# Fitting an antibody to ThiS

A lone phenylalanine sits just ahead of the glycine tail of ThiS, a bacterial sulfur carrier in thiamine biosynthesis. Its ring belongs to a target site that mixes nonpolar, polar and charged side chains. The binder is an antibody Fv with a heavy chain (HC) and a light chain (LC). Every structure and binding outcome here is a computed prediction, and none comes from an experiment.

Target: MTIQLNGERYEVSESLTVEALLARLEIDGRRVAVELNELVVKKAAYADTVVRDGDAVEVVNFVGGG

Starting design: VH: EVQLQQSGPELVKPGASVKISCKASGYTFRHYAMNWVKQSHGKSLEWIGNILPLIDEISYNQKFKGKATLTVDKSSTTAYMELRSLTSEDSAVYYCTRYNEVFPDEDYWGQGTTLTVSS VL: DIVMTQSHKFMSTSVGDRVSITCKASQDGNYKVAWYQQKPGQSPKLLIYSTSNRHTGVPDRFTGSGSGTDFTFTISSVQAEDLAVYYCQQYSYETLTFGGGTKLEIK

The two are predicted to dock like this:
């Protein structure tokens, strides 16, 4: 399936939770905020929120540096 | 094109406060934390803190709690840092900077704001 | 806080030489480390992120490596325009911290 991830096309083989997406990206979920289709996903909901084909996901880092 | 335009240099007296601005353009402002960095004369860089406009979340370096206050104005896509109770140790160049951890190809820094605190 | 120590404040080198700048974290951890270049009168510029990945447009002569607490930034063949201060930064834990910087001087 294909999603928009921070404005870029991103392919995954199947639907996954926000938690699983962050793990695949090697991103610490404590240091980010997630917007799915322009709605904020609370950290408590990461494991229960499914990302599907055509979804727009923004993973927003609020810790500086490269 | 992404730009971070900071307010101009400041010359202030000890004990005063100053508010430095960082006007962002060329991207969706709510989607990126704005970081602030201090660079003392010819010295290392210190992270002051950041603010994420999407959720109004602020993180401070403990060293700067009580010294710095970070805010944003989403309607003008401008970040602000207020420094209070200024001393000569606050004299530095201050940068705003934006970073994308998912695609870290896009590192942007403001031009810097020189703050001089003189008695 | 994690202290990032760059053991050399200054390094002197010649065009064409290989130079390595080191950075050591004060505590064990799983670090993502960035390296910044700052030329005189300019803002810092990201060269390396996630320990070993070059930022877009960064020449191949710049590399990063390391693990545990020990990180290295290498310029394989120094050029005159590489005159700058180089900073490491960890961004994996709480307060983001920079190394003290290493000024590279070109003879």
């Amino acid at each position: 399936m294909t999603i928009q991830l921070n404005g870029e096309r991103y392919e995954v083989s199947e639907s996954l939770t926000v938690e699983a997406l962050l793990a695949r990206l090697e991103i610490d979920g404590r240091r980010v905020a997630v917007e799915l289709n322009e709605l904020v996903v609370k950290k408590a909901a990461y494991a229960d929120t499914v990302v599907r084909d055509g979804d727009a996901v923004e993973v927003v880092n609020f810790v500086g540096g490269g | 094109e992404v730009q971070l335009q900071q307010s101009g240099p400041e010359l202030v007296k000890p004990g005063a406060s100053v508010k430095i601005s960082c006007k962002a353009s060329g991207y969706t402002f709510r989607h990126y934390a704005m970081n602030w960095v201090k660079q003392s004369h010819g010295k290392s860089l210190e992270w002051i803190g950041n603010i994420l406009p999407l959720i109004d979340e602020i993180s401070y370096n403990q060293k700067f709690k009580g010294k710095a206050t970070l805010t944003v104005d989403k309607s003008s896509t401008t970040a602000y840092m207020e420094l209070r109770s200024l001393t000569s140790e606050d004299s530095a160049v201050y940068y705003c900077t934006r970073y994308n951890e998912v695609f870290p190809d896009e590192d942007y820094w403001g031009q810097g704001t020189t703050l001089t605190v003189s008695s | 806080d994690i202290v990032m120590t760059q053991s050399h404040k200054f390094m002197s080198t010649s065009v064409g030489d290989r130079v390595s700048i080191t950075c050591k974290a004060s505590q064990d951890g799983n670090y993502k480390v960035a390296w910044y270049q700052q030329k005189p009168g300019q803002s810092p510029k990201l060269l390396i992120y996630s320990t070993s990945n070059r930022h877009t447009g960064v020449p191949d002569r710049f590399t990063g490596s390391g693990s545990g607490t020990d990180f290295t930034f290498t310029i394989s063949s120094v050029q005159a325009e590489d005159l700058a201060v180089y900073y490491c930064q960890q961004y994996s834990y709480e307060t983001l911290t920079f190394g003290g910087g290493t000024k590279l001087e070109i003879k």

Binder residues are marked HC or LC, and unmarked residues belong to the target. Numbering runs sequentially along each chain, not by an antibody scheme. Each mutant is made from and compared with the current lead, initially the starting design, which cannot be placed reliably on ThiS.

## HC Phe103→Trp

Problem: Does a larger ring in CDR-H3 help?

Solution: The calculation has no real preference, and the starting design stays. HC Trp103 rests against target Asn6, but there is no dependable earlier pose to compare it with.

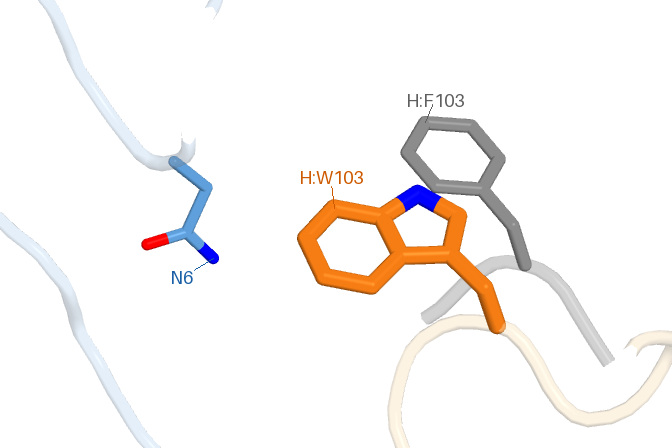
HC Phe103→Trp near Asn6, with the old binder laid onto the new pose, the old side chain gray, the new one orange and the target blue. The close-ups each come from a single predicted structure, whose polar contacts are dashed; the discussion ignores those that don't recur across predictions.

## HC Leu52→Ala and HC Asn100→Asp

Problem: What comes of a smaller side chain in CDR-H2 and an acid in CDR-H3?

Solution: The pair is favored by the calculation and becomes the current lead. A credible pose emerges, with HC Ala52 against Phe62 and HC Asp100 touching and hydrogen bonding to Asn6. Alanine may leave room for the target's ring, and a carboxylate is a good acceptor for an amide, but neither replacement can be credited alone.

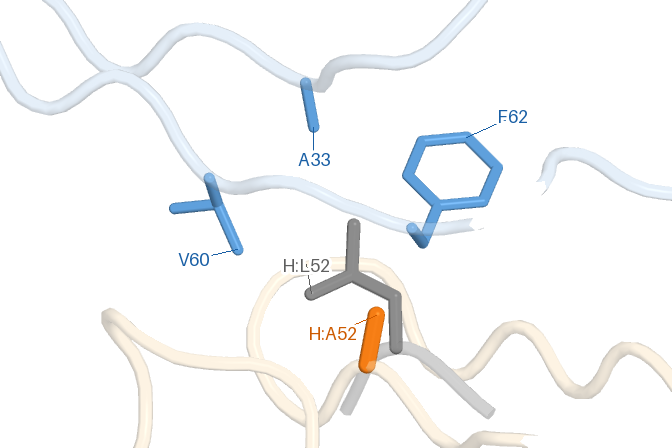
HC Leu52→Ala with target Ala33, Val60 and Phe62.

## HC Phe103→Tyr and LC Tyr93→Trp

Problem: How does exchanging aromatics in CDR-H3 and CDR-L3 fare?

Solution: The calculation favors this mutant, and both replacements carry forward. HC Tyr103 keeps phenylalanine's contacts with Asn6 and Glu8 and adds a hydrogen bond to the Leu5 backbone, a plausible benefit of its hydroxyl. LC Trp93 only grazes Arg31, as tyrosine does, and also Val63. The backbone hydrogen bond to Arg31 shifts from LC Tyr91 to LC Ser92, and HC Asn50 leaves Phe62.

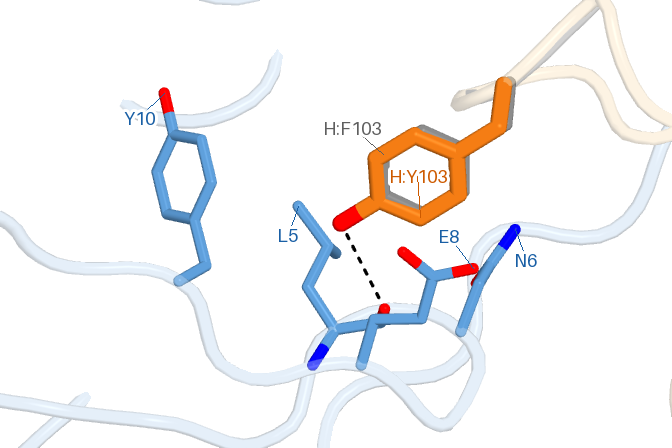
HC Phe103→Tyr beside target Leu5, Asn6, Glu8 and Tyr10.

## HC Arg30→Ser and HC Tyr99→Pro

Problem: What do serine in CDR-H1 and proline in CDR-H3 do?

Solution: They are disfavored, so the current lead stands. HC Arg30 forms a salt bridge with Glu35, whereas the short, neutral serine finds no lasting partner. HC Pro99 still touches Asn61 but lacks tyrosine's hydrogen bond to it. Either loss could matter.

Elsewhere, HC His31 moves its hydrogen bond from Glu35 to Glu58, and the LC Tyr91 backbone regains Arg31. Packing is lost between HC Leu54 and Val40 and between HC Asp100 and Asn6.

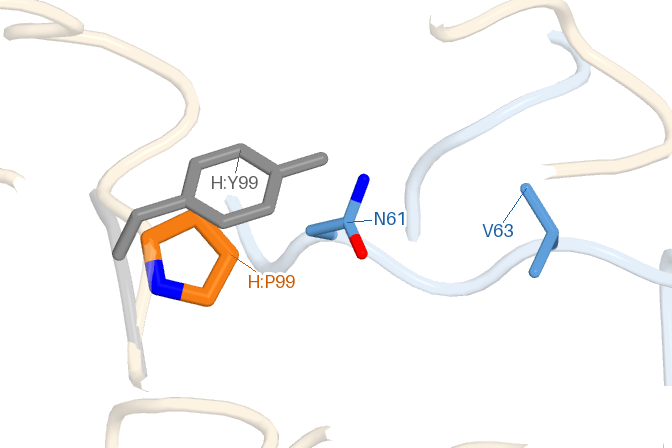
HC Tyr99→Pro with target Asn61 and Val63.

## HC Ala33→Gly and HC Ser59→Thr

Problem: Does it matter if CDR-H1 gives up a methyl group and CDR-H2 takes one on?

Solution: The prediction hardly moves, and neither is kept. HC residue 33 skims Val60 and Asn61 either way. HC Ser59 hydrogen bonds to the Val63 backbone, and threonine to that of Phe62. HC Asn50 returns to Phe62, perhaps offsetting the loss of the HC Tyr99 hydrogen bond to Asn61 and of HC Asp100's packing against Asn6.

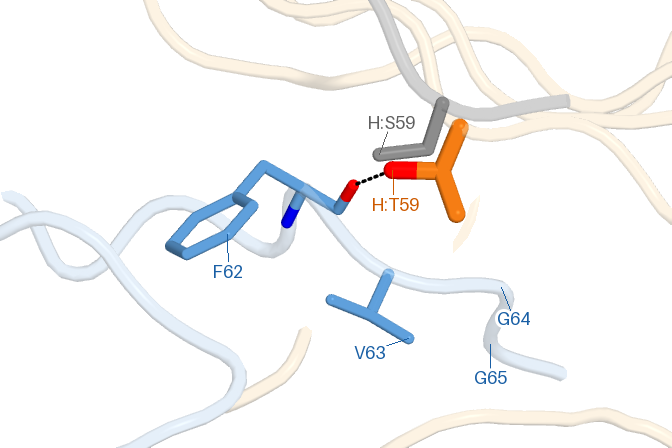
HC Ser59→Thr along target Phe62, Val63, Gly64 and Gly65.

## LC Glu94→Gln

Problem: What is the effect of neutralizing this CDR-L3 acid?

Solution: It is neither favored nor disfavored, and glutamate stays. Both side chains merely brush Val63 and Gly64, which suggests that the charge has little to do here.

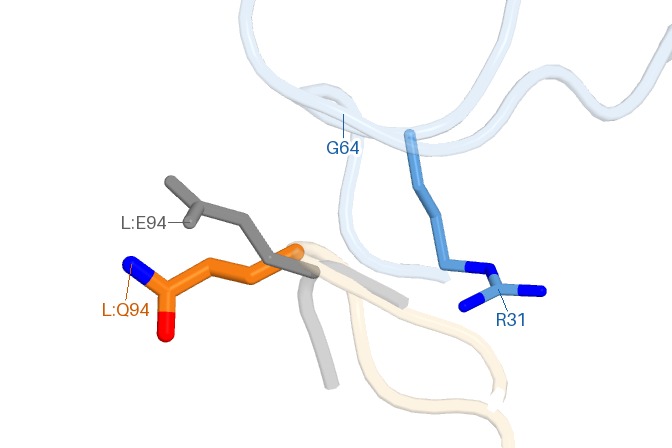
LC Glu94→Gln with target Arg31 and Gly64.

## HC Glu57→Ile and HC Asp100→Glu

Problem: How does a nonpolar residue in CDR-H2 combine with a longer acid in CDR-H3?

Solution: The calculation strongly disfavors the combination, which is dropped. In the current lead, HC Glu57 makes only glancing contact with Phe62, while HC Asp100 sits against Asn6 and hydrogen bonds to it. The mutant has no trustworthy pose. An extra methylene may spoil the fit at Asn6, though the isoleucine could also be responsible.

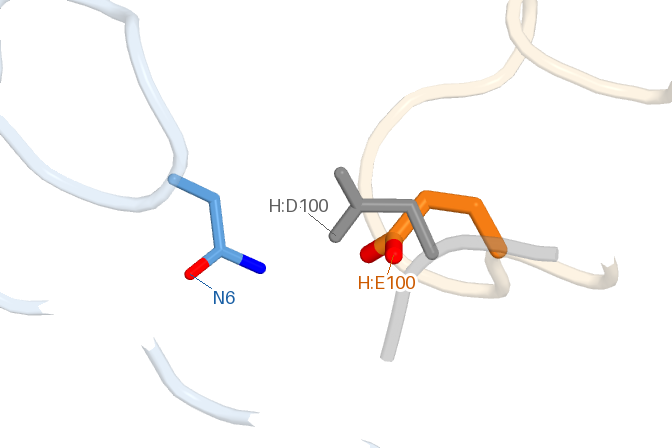
HC Asp100→Glu near target Asn6, with the mutant laid onto the earlier design's pose.

## HC Glu101→Ile

Problem: What happens when a branched hydrocarbon takes the place of this CDR-H3 acid?

Solution: Isoleucine is favored by the calculation and joins the current lead. HC Glu101 lies against Ile27, Val32, Val59 and Asn61, hydrogen bonding to the last. Isoleucine gives up that bond and the Val32 contact but packs against the others. Burying a carboxylate among nonpolar groups strips it of water, a cost that probably exceeds the value of the hydrogen bond.

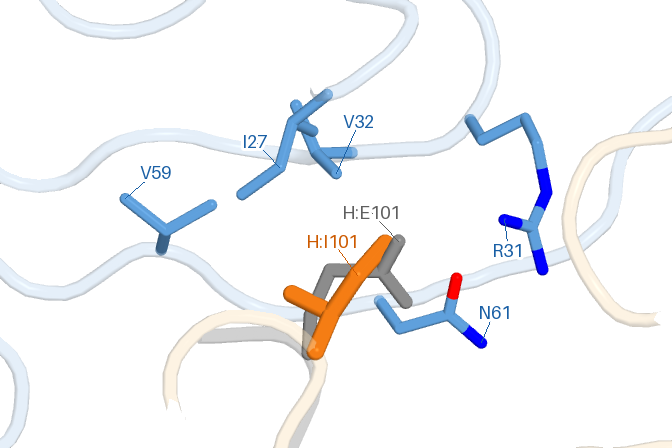
HC Glu101→Ile among target Ile27, Val32, Val59 and Asn61.

## HC Glu106→Arg

Problem: What does reversing a charge in CDR-H3 do?

Solution: The calculation favors the reversal, and it is kept. HC Glu106 sits close to Glu8, another negative charge. Arginine removes that likely repulsion and hydrogen bonds to the Asn6 backbone. Either effect may explain the gain, which comes even though HC Ser59 stops packing against Val63.

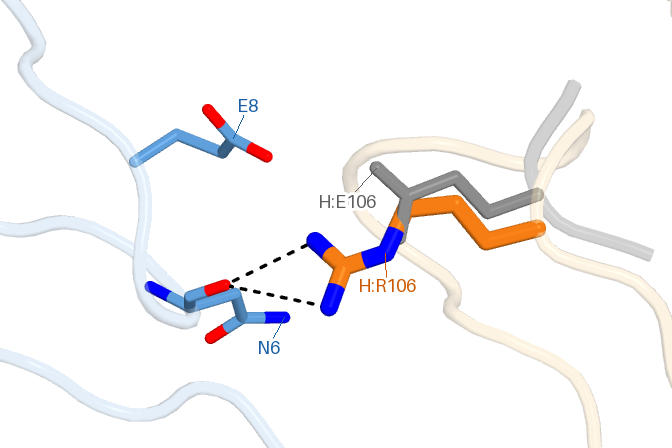
HC Glu106→Arg with target Asn6 and Glu8.

## LC Tyr91→Leu and LC Glu94→Asp

Problem: Do smaller side chains suit CDR-L3?

Solution: The mutant comes out about level with the current lead and is set aside. LC Tyr91 scarcely reaches Arg31, and leucine holds no persistent contact. LC Asp94 brushes Val63, as glutamate does, and also Arg31. Such faint contacts probably contribute little.

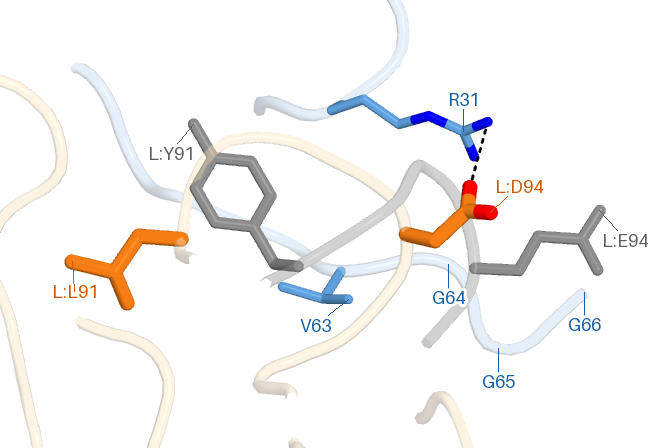
LC Tyr91→Leu and LC Glu94→Asp near target Arg31, Val63 and the glycine tail.

## HC Leu54→Phe and HC Asp100→Tyr

Problem: What follows from placing aromatic rings in CDR-H2 and CDR-H3?

Solution: This mutant is heavily disfavored and goes no further. In the current lead, HC Leu54 nestles against Glu35, Val40 and Val60, and HC Asp100 hydrogen bonds to Asn6. With both rings present, the binder cannot be positioned with confidence. Crowding at either spot is possible, although the earlier mutant that loses its pose also lacks HC Asp100.

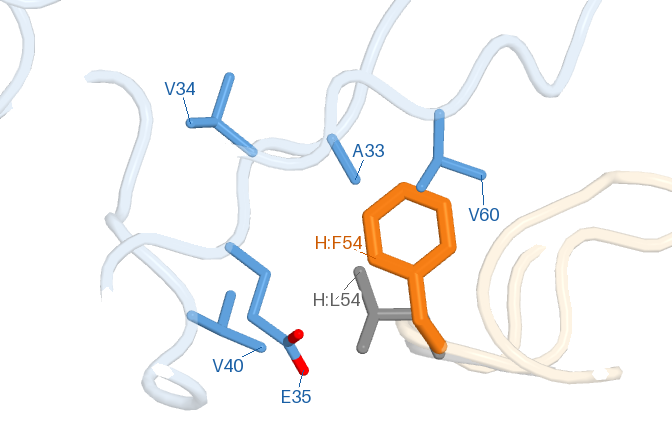
HC Leu54→Phe near target Glu35, Val40 and Val60, with the mutant laid onto the earlier design's pose.

## LC Glu94→Asp

Problem: How does the shorter acid fare alone?

Solution: The calculation is indifferent, so glutamate remains. Aspartate keeps the light touch on Val63 and extends it to Arg31 and Gly64. The backbones of LC Ser92 and LC Trp93 gain hydrogen bonds to Arg31, and the contacts do not explain why these bring no advantage.

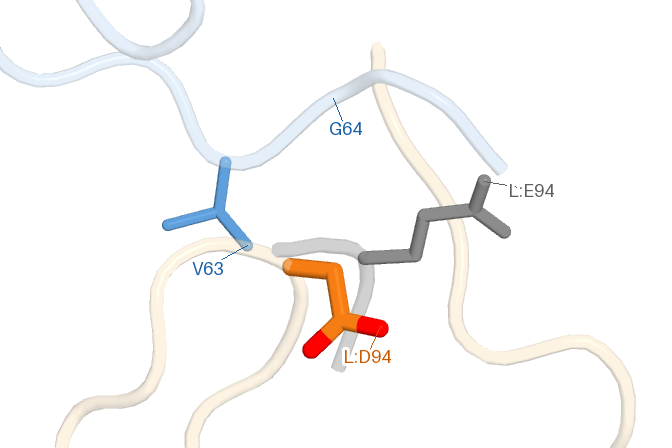
LC Glu94→Asp beside target Val63 and Gly64.

## HC Arg30→Ser and HC Leu54→Tyr

Problem: What if serine in CDR-H1 is paired with tyrosine in CDR-H2?

Solution: The pair is disfavored by the calculation and is not adopted. HC Ser30 again forfeits the Glu35 salt bridge. HC Tyr54 keeps leucine's contacts with Glu35 and Val60, trades Val40 for Ala33 and Phe62, and hydrogen bonds to Glu35.

Meanwhile, HC His31 turns from Glu35 to Glu58 and Val60, HC Ile55 leaves Ala33, and HC Tyr99 loses its hydrogen bond to Asn61. The new contacts apparently cannot cover these losses.

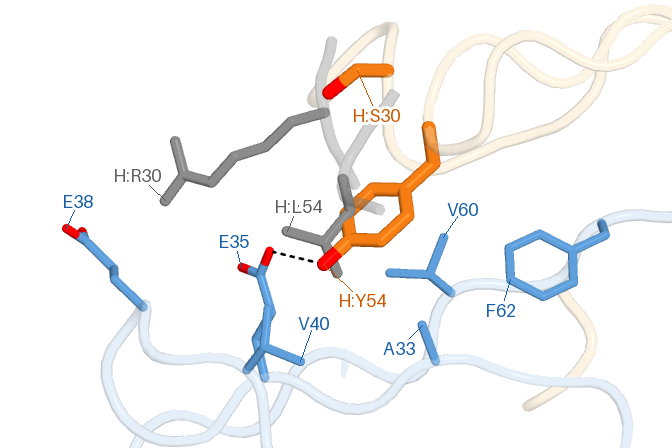
HC Arg30→Ser and HC Leu54→Tyr with target Ala33, Glu35, Val40, Val60 and Phe62.

## HC Ala33→Thr and LC Trp93→Gly

Problem: What results from threonine in CDR-H1 and glycine in CDR-L3?

Solution: Little changes in the prediction, and the current lead is retained. HC Thr33 hydrogen bonds to the backbone of Asn61, a residue that alanine only skims. LC Trp93 by now leans on Arg31, which glycine hardly reaches. HC Ser59 also regains Val63. The gains and the loss may cancel, or all may be small.

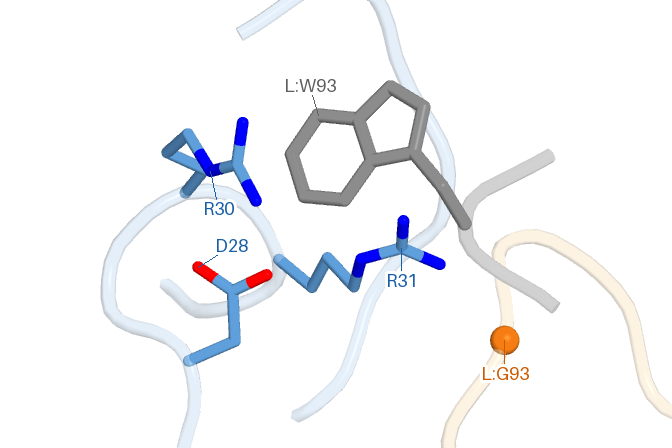
LC Trp93→Gly with target Asp28, Arg30 and Arg31.

## LC Tyr91→Leu

Problem: How does this leucine fare by itself?

Solution: Neither version is preferred, and tyrosine stays. Its marginal contact with Arg31 disappears, while HC Ser59 meets Phe62 and HC Leu54 leaves Val60. The ring appears dispensable.

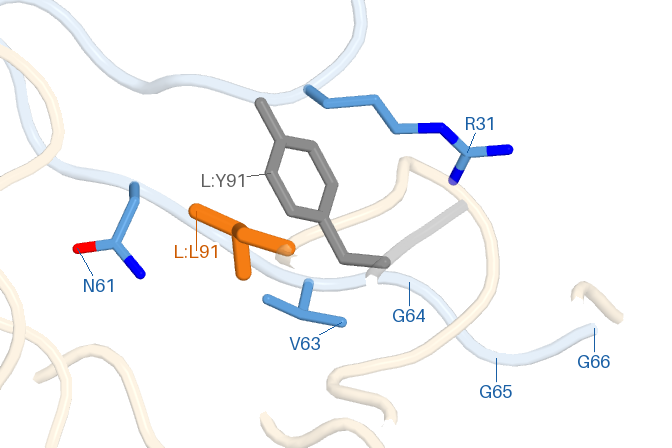
LC Tyr91→Leu near target Arg31, Asn61 and Val63.

## LC Trp93→Tyr

Problem: What does restoring the original CDR-L3 residue do?

Solution: The calculation rates the two about equally, so tryptophan stays. Packing against Arg31 fades to a slight touch at no evident cost. This suggests that HC Tyr103 supplies the earlier gain from the paired aromatic replacements, although the design has changed since then.

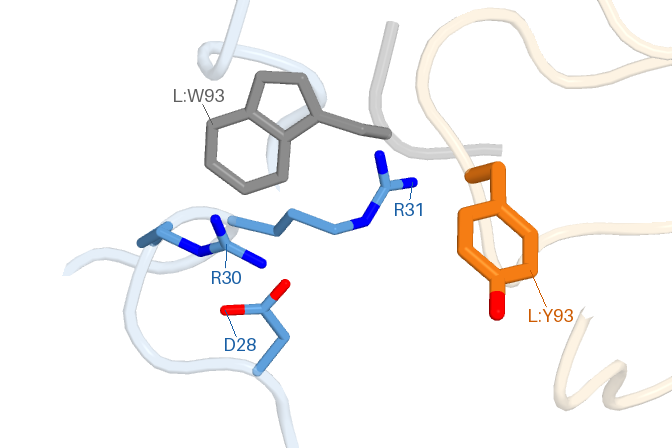
LC Trp93→Tyr beside target Asp28, Arg30 and Arg31.

## HC Arg30→Gln and HC Tyr32→Phe

Problem: How do glutamine and phenylalanine serve in CDR-H1?

Solution: The calculation disfavors them, and both are discarded. HC Gln30 cannot form the salt bridge to Glu35 and only grazes Val60. HC Phe32, like tyrosine, just reaches Asn6 and Val60. The HC Tyr99 hydrogen bond to Asn61 and HC Asp100's packing against Asn6 also go. Because those same losses are tolerated in the HC Gly33 and Thr59 mutant, the salt bridge is the likelier cause.

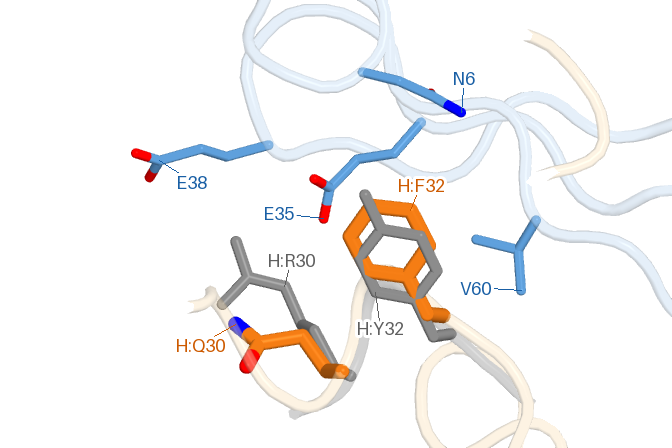
HC Arg30→Gln and HC Tyr32→Phe with target Asn6, Glu35, Glu38 and Val60.

## The resulting design

The best design is the one completed by HC Glu106→Arg. It also carries HC Leu52→Ala, HC Asn100→Asp, HC Glu101→Ile, HC Phe103→Tyr and LC Tyr93→Trp. The calculation strongly favors it over the start, with moderate confidence in the predicted interface.

Final design: VH: EVQLQQSGPELVKPGASVKISCKASGYTFRHYAMNWVKQSHGKSLEWIGNIAPLIDEISYNQKFKGKATLTVDKSSTTAYMELRSLTSEDSAVYYCTRYDIVYPDRDYWGQGTTLTVSS VL: DIVMTQSHKFMSTSVGDRVSITCKASQDGNYKVAWYQQKPGQSPKLLIYSTSNRHTGVPDRFTGSGSGTDFTFTISSVQAEDLAVYYCQQYSWETLTFGGGTKLEIK

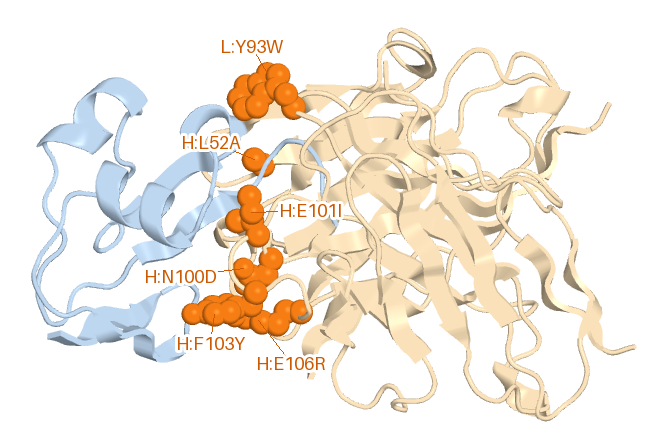
The final complex, with ThiS pale blue, the binder pale orange and side chains that differ from the start as orange spheres.

## What ThiS wants from a binder

The predictions favor an interface carried by the heavy chain, especially CDR-H3. Branched nonpolar side chains suit the target's hydrophobic patch: in the final model, HC Ile101 meets Ile27, Val32 and Val59, and HC Val102 meets Leu5, Leu25 and Val59. Around that patch, the favored design offers hydrogen bonding partners, with HC Asp100 at Asn6, HC Tyr99 at Asn61, and HC Tyr103 and HC Arg106 at the Leu5 and Asn6 backbones.

Phe62 is met by a small HC Ala52, along with HC Ile55 and HC Glu57, while HC Leu54 covers Val40 and Val60. Glu35 appears to want a positive partner, since every mutant lacking HC Arg30 is disfavored. The preferences at HC positions 30, 52, 54 and 100 remain inferences, because none is changed alone. LC positions 91, 93 and 94 look tolerant.

The predictions argue against an acid at HC 101 in the nonpolar patch or at HC 106 beside Glu8 and, more tentatively, against removing the charge at HC 30 or enlarging HC Asp100.